Single and double swaps in a nanobody against a Chromobacterium DUF3768 protein

Target, a DUF3768 domain-containing protein from Chromobacterium: MNQLRTAELNDQLRAGLPFSTPGLGQVCCTPGFNALADPDRFFTAVRDFSVFQIGNDPYLEHDFGQVEIDGDTVFWKIDYYALDGEQGSAAPWDATQTRRVLTLMLAEEY

Starting binder, a 124-residue nanobody (VHH): DVQLVESGGGLVHPGGSLRLSCAASGRDLSVINMGWFRQAPGKDREFVAAIFKNGGGTYYADSVQGRFTISRDNDKNSVYLQMNSLKPEDTAVYYCAALARERTGNEPVYKSYWGRGTQVTVSS

In silico complex, binder last:
Amino acid sequence: MNQLRTAELNDQLRAGLPFSTPGLGQVCCTPGFNALADPDRFFTAVRDFSVFQIGNDPYLEHDFGQVEIDGDTVFWKIDYYALDGEQGSAAPWDATQTRRVLTLMLAEEY
Amino acid sequence: DVQLVESGGGLVHPGGSLRLSCAASGRDLSVINMGWFRQAPGKDREFVAAIFKNGGGTYYADSVQGRFTISRDNDKNSVYLQMNSLKPEDTAVYYCAALARERTGNEPVYKSYWGRGTQVTVSS
Repeated sequence: MNQLRTAELNDQLRAGLPFSTPGLGQVCCTPGFNALADPDRFFTAVRDFSVFQIGNDPYLEHDFGQVEIDGDTVFWKIDYYALDGEQGSAAPWDATQTRRVLTLMLAEEY
Repeated sequence: DVQLVESGGGLVHPGGSLRLSCAASGRDLSVINMGWFRQAPGKDREFVAAIFKNGGGTYYADSVQGRFTISRDNDKNSVYLQMNSLKPEDTAVYYCAALARERTGNEPVYKSYWGRGTQVTVSS
């Protein structure tokens, strides 16, 4: 139940890329990602990412992945913070208790 | 600063159509990613559609694919959402969103701007 709900919220945040979704989470892009020639293609690819397997998604939360376009590799990850922004969330499945952050970065920045 | 003002909402019967407009000021939309979100009563705001700058294309939430079309008119600095085959579950406040790349010092950052919303009600 909680893992399924956490994945639903993470998928909702990705579905809104490149926009942060108020009340759900924030999207952050690293300096390396921002320097790419065409970041918009990566926003689309991360939104459409669906290759979750036990090897890369052992808790079925849909919170990490990578995409490669024209030799550039981008990692994306979702982190769950408590509302104070300093500690991890005790309830990632509950958006009212969680500051969810989706970060897009170059592989060398990971 | 970017200011966004939505218009065109209203009451429509199921199967009907509406066209939403989003007028922007403060920045040239030709270089800004634009989108539409919606929020139904008691629910979280959800993505509806986006149109990327520089001819980067459009994309849609699965629930509206094939029924809604996002477009832009750079001369009028406006974005539109054509909504066809409307269903009661499309009832929501619709928000225009802009994502602009800005420089703070020497580092580029993305900054989001939101309109105040326009109500769409689909009812018999």

Numbering is sequential along each chain and follows no antibody scheme. The site combined a largely nonpolar target loop, including P18, F19 and P22, with helical residues such as N34, D40, F43 and R47. All three binder CDRs and part of the framework met this surface. Structures and effects on binding were computed, not measured.

1. The first mutant swapped F to H at position 52 (CDR2) and L to G at position 99 (CDR3). Predicted binding was worse than that of the parent sequence, meaning the best design so far. Binder F52 had rested against target P18, D40 and F43, and L99 against target P18 and F19. The mutant had no reliable pose, but both swaps plausibly reduced nonpolar coverage.

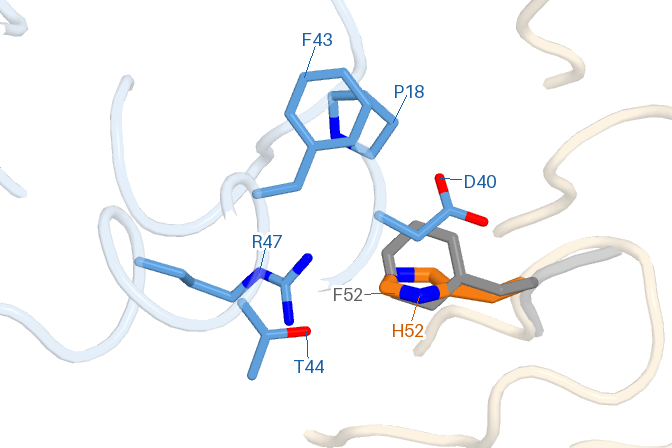
F to H at position 52 near target P18, D40 and F43, with the old side chain gray, the new one orange and target residues blue. The close-ups each come from a single predicted structure, whose polar contacts are dashed; the discussion ignores those that don't recur across predictions.

2. Swapping F to Y at position 52 and L to W at position 99 had a strongly unfavorable predicted effect. No dependable complex emerged. The larger side chains may have crowded target P18, although neither swap was tested alone.

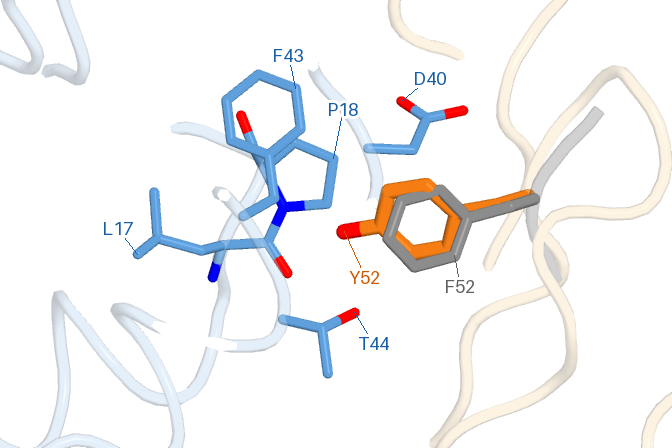
F to Y at position 52, laid onto the parent pose beside target P18, D40 and F43.

3. The mutant with Y to H at position 59 (CDR2) and R to G at position 101 (CDR3) roughly kept its predicted affinity. Binder Y59 had hydrogen-bonded to the target L17 backbone; H59 bonded to target T44 instead and still touched R47. G101 gave up a bond to the target N34 backbone, and binder Y110 lost contact with target C29 and F43. Gains may have offset losses, and neither swap was retained.

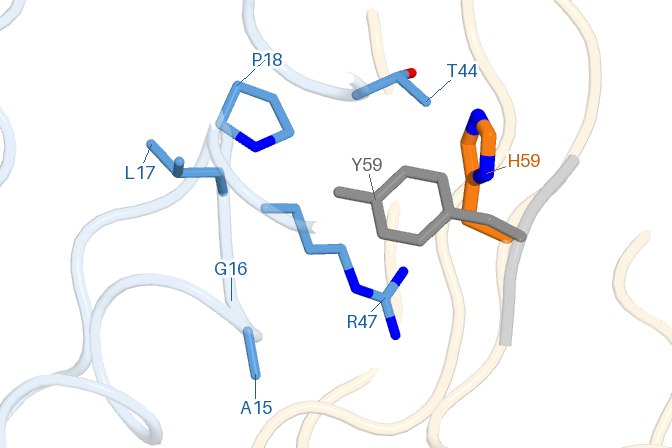
Y to H at position 59, with target L17, T44 and R47.

4. After N to H at position 33 (CDR1), modelled binding was on par with that of the parent sequence. Both residues hydrogen-bonded to target D40, which probably explained the tolerance. N33 was kept.

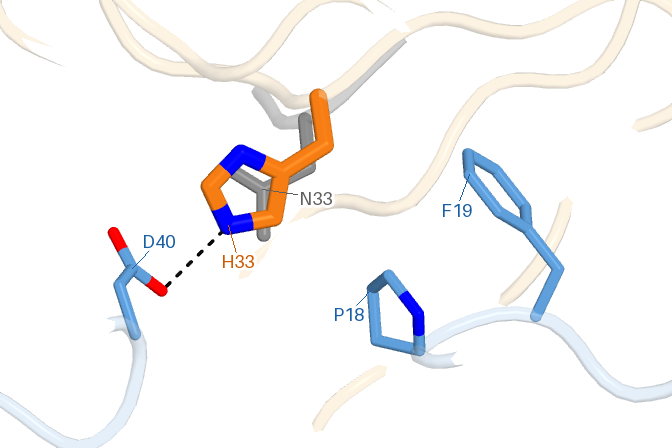
N to H at position 33, with target P18, F19 and D40.

5. The computed effect of F to M at position 52 with Y to W at position 110 (CDR3) was unfavorable. Binder M52 still met target P18 and D40 but not F43. W110 kept the tyrosine's contacts with target C29 and F43, reached P39 and hydrogen-bonded to N34. Losing the aromatic pairing at 52 may have outweighed these additions, but the swaps were not separated.

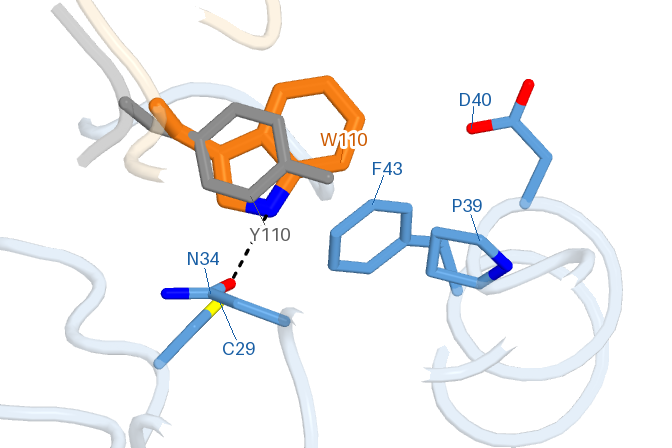
Y to W at position 110, with target C29, N34, P39 and F43.

6. The mutant with N to L at position 33 and A to E at position 98 (CDR3) lost much of its predicted affinity. It could not be placed with confidence. Leucine could not supply the side-chain hydrogen bond to target D40, and glutamate put a charge where alanine had grazed target F19. Either could have been responsible.

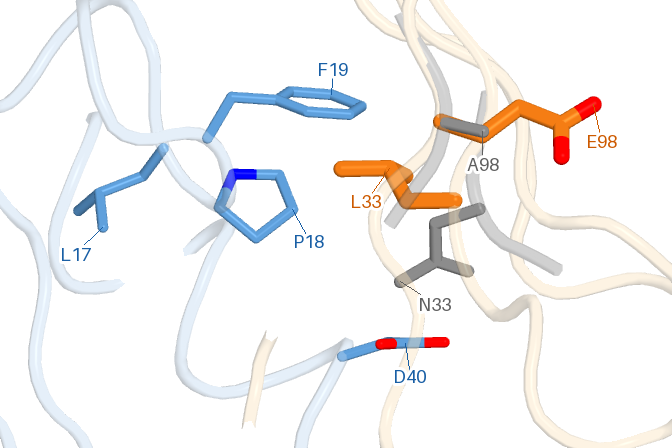
N to L at position 33 and A to E at position 98, laid onto the parent pose near target F19 and D40.

7. With G to P at position 35 (CDR1), predicted binding was far worse than that of the parent sequence. Glycine had only brushed target F19, and the mutant's pose was uncertain. Proline may have distorted the binder backbone or obstructed that ring.

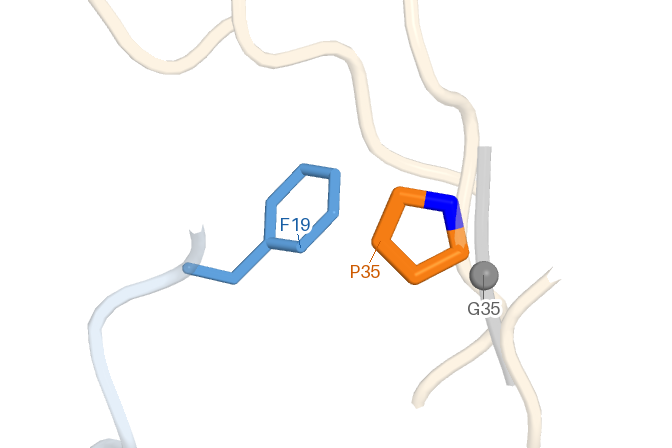
G to P at position 35, beside target F19.

8. Swapping Y to I at position 59 and L to I at position 99 was predicted to be unfavorable. Binder I59 still touched target R47 but lacked the bond to L17, while I99 stayed against target P18 and F19. The missing tyrosine or the altered branching may have mattered, despite new contacts from the binder Y60 backbone to target R47 and from binder R101 to target N34.

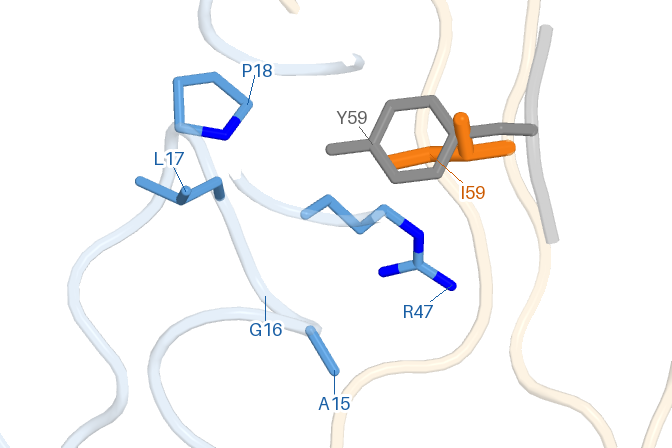
Y to I at position 59, with target L17 and R47.

9. The mutant with Y to L at position 59 alone suffered a large loss of predicted affinity. No trustworthy pose resulted. Since histidine had been tolerated in mutant 3, a flat ring probably suited the surface beside target R47 better than a branched chain.

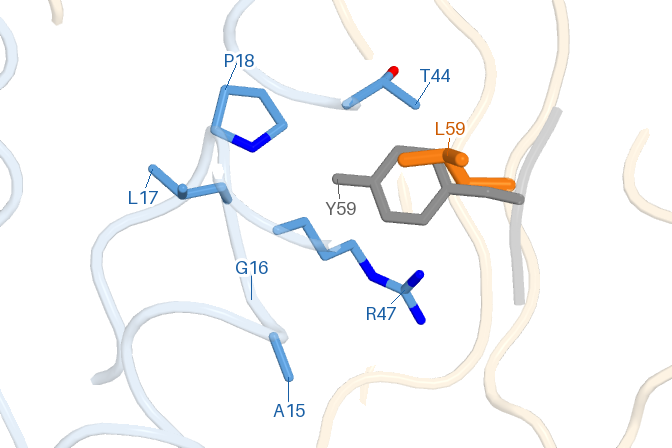
Y to L at position 59, with target L17, T44 and R47.

10. After Y to K at position 110, modelled binding fell far below that of the parent sequence. Tyrosine had lain against target C29, N34 and F43. The mutant's placement was unresolved, but a flexible, charged lysine was probably a poor match for this partly nonpolar patch.

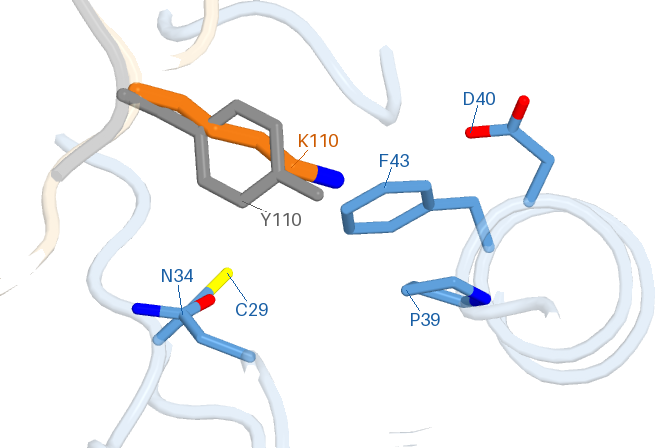
Y to K at position 110, laid onto the parent pose near target C29, N34 and F43.

11. The predicted effect of G to A at position 35 was unfavorable. Alanine made fuller contact with target F19 than glycine had, so more contact did not mean a better fit. As with proline, the result suggested that the ring needed the space glycine left open.

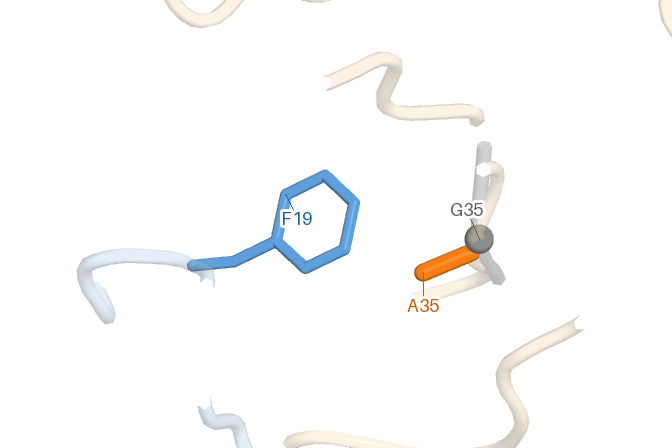
G to A at position 35, beside target F19.

12. The mutant with S to Q at position 112 (CDR3) gained substantially in predicted affinity. Serine had made no lasting contact, whereas glutamine lay against target F19 and hydrogen-bonded to the S20 backbone. Its extra length apparently brought an amide within reach of the loop. Although binder F47 lost contact with target A15, this mutant became the parent sequence.

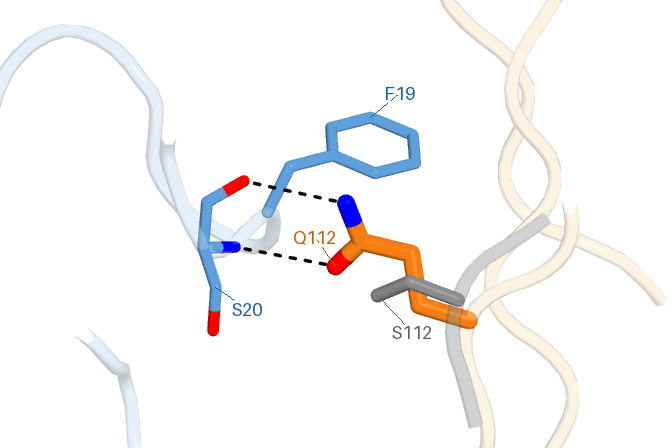
S to Q at position 112, with target F19 and S20.

13. With Y to A at position 59 and Y to V at position 110, predicted binding was far worse than that of the new parent sequence. There, binder Y59 had touched target A15 and R47; A59 kept only R47, and V110 made no stable contact. Binder F52 traded target F43 for R47, and binder P108 lost its backbone bond to target N34, though binder F47 regained target A15. Removing both rings probably loosened the surrounding interface.

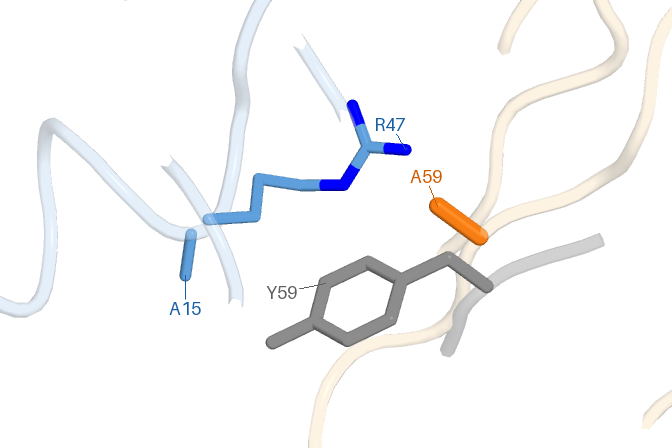
Y to A at position 59, with target A15 and R47.

14. Swapping G to I at position 57 (CDR2) and R to L at position 101 had a favorable computed effect. Binder R101 had hydrogen-bonded to the backbone of target N34 and L36; leucine packed against N34 instead. Position 57 made no steady contact before or after, while binder N54 gained a hydrogen bond to target D38. Neither swap could be credited alone, and both entered the parent sequence.

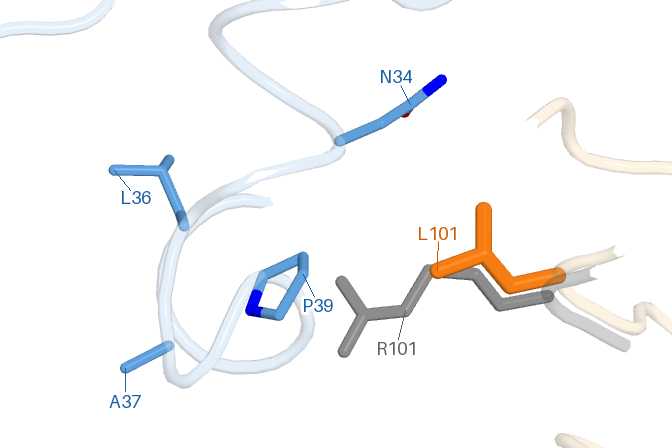
R to L at position 101, with target N34 and L36.

15. The mutant with Y to F at position 59 approximately kept its predicted affinity. Phenylalanine retained target R47 and added T44, while the bond from binder N54 to target D38 disappeared. The ring thus appeared to matter more than the hydroxyl. The swap was not carried forward.

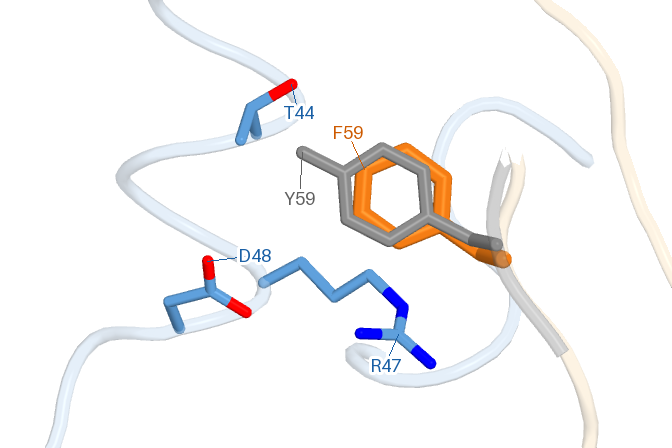
Y to F at position 59, with target T44, R47 and D48.

16. After G to Q at position 35 together with Y to F at position 59, modelled binding was far worse than that of the parent sequence. No convincing pose was found. Because F59 alone had been neutral, the likely cause was glutamine crowding target F19.

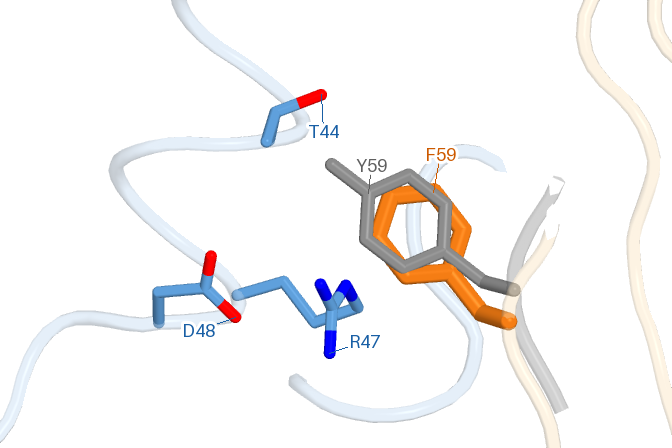
Y to F at position 59 in the double mutant, with target T44, R47 and D48.

17. The predicted effect of L to T at position 101 was unfavorable. Leucine had leaned on target N34, whereas threonine made no persistent contact, perhaps because it was too short. Glycine had been tolerated in mutant 3, but alongside another swap and in place of arginine, so the value of this contact may have depended on context.

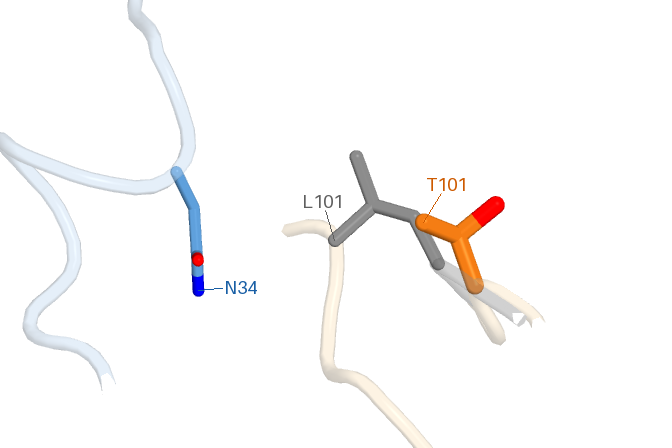
L to T at position 101, beside target N34.

The best design was mutant 14, with far better predicted binding than the start and a confidently modelled interface. It carried G to I at position 57, R to L at position 101 and S to Q at position 112.

Final sequence: DVQLVESGGGLVHPGGSLRLSCAASGRDLSVINMGWFRQAPGKDREFVAAIFKNGGITYYADSVQGRFTISRDNDKNSVYLQMNSLKPEDTAVYYCAALALERTGNEPVYKQYWGRGTQVTVSS

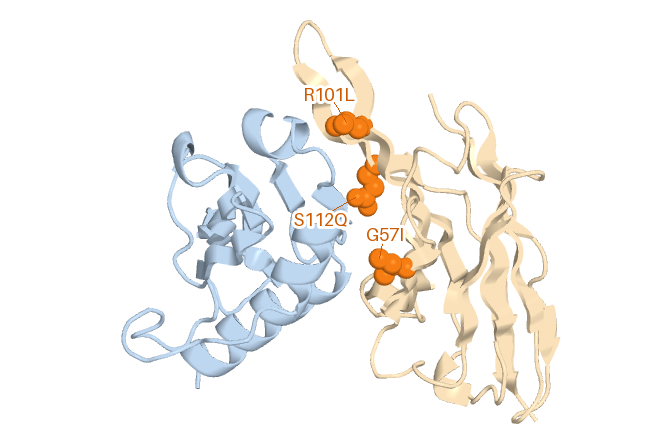
The whole final complex, with the target pale blue, the binder pale orange and side chains that differ from the start as orange spheres.

The predictions favored a binder that covered the target's P18 to P22 loop with nonpolar side chains, here binder F37, A97, L99 and W114, and reached its backbone with glutamine at 112. They also favored phenylalanine at 52 and tyrosine at 110 against target F43, a flat ring at 59 against target R47, and leucine at 101 against target N34. Target D40 was met by a hydrogen-bond donor at binder position 33, either asparagine or histidine, and by a salt bridge from binder K53, which was never varied.

They disfavored every tested replacement for glycine at 35, aliphatic residues at 59 and lysine at 110. Swaps at 52 and 99, leucine at 33, glutamate at 98, and valine or tryptophan at 110 also accompanied predicted losses, though only in double mutants.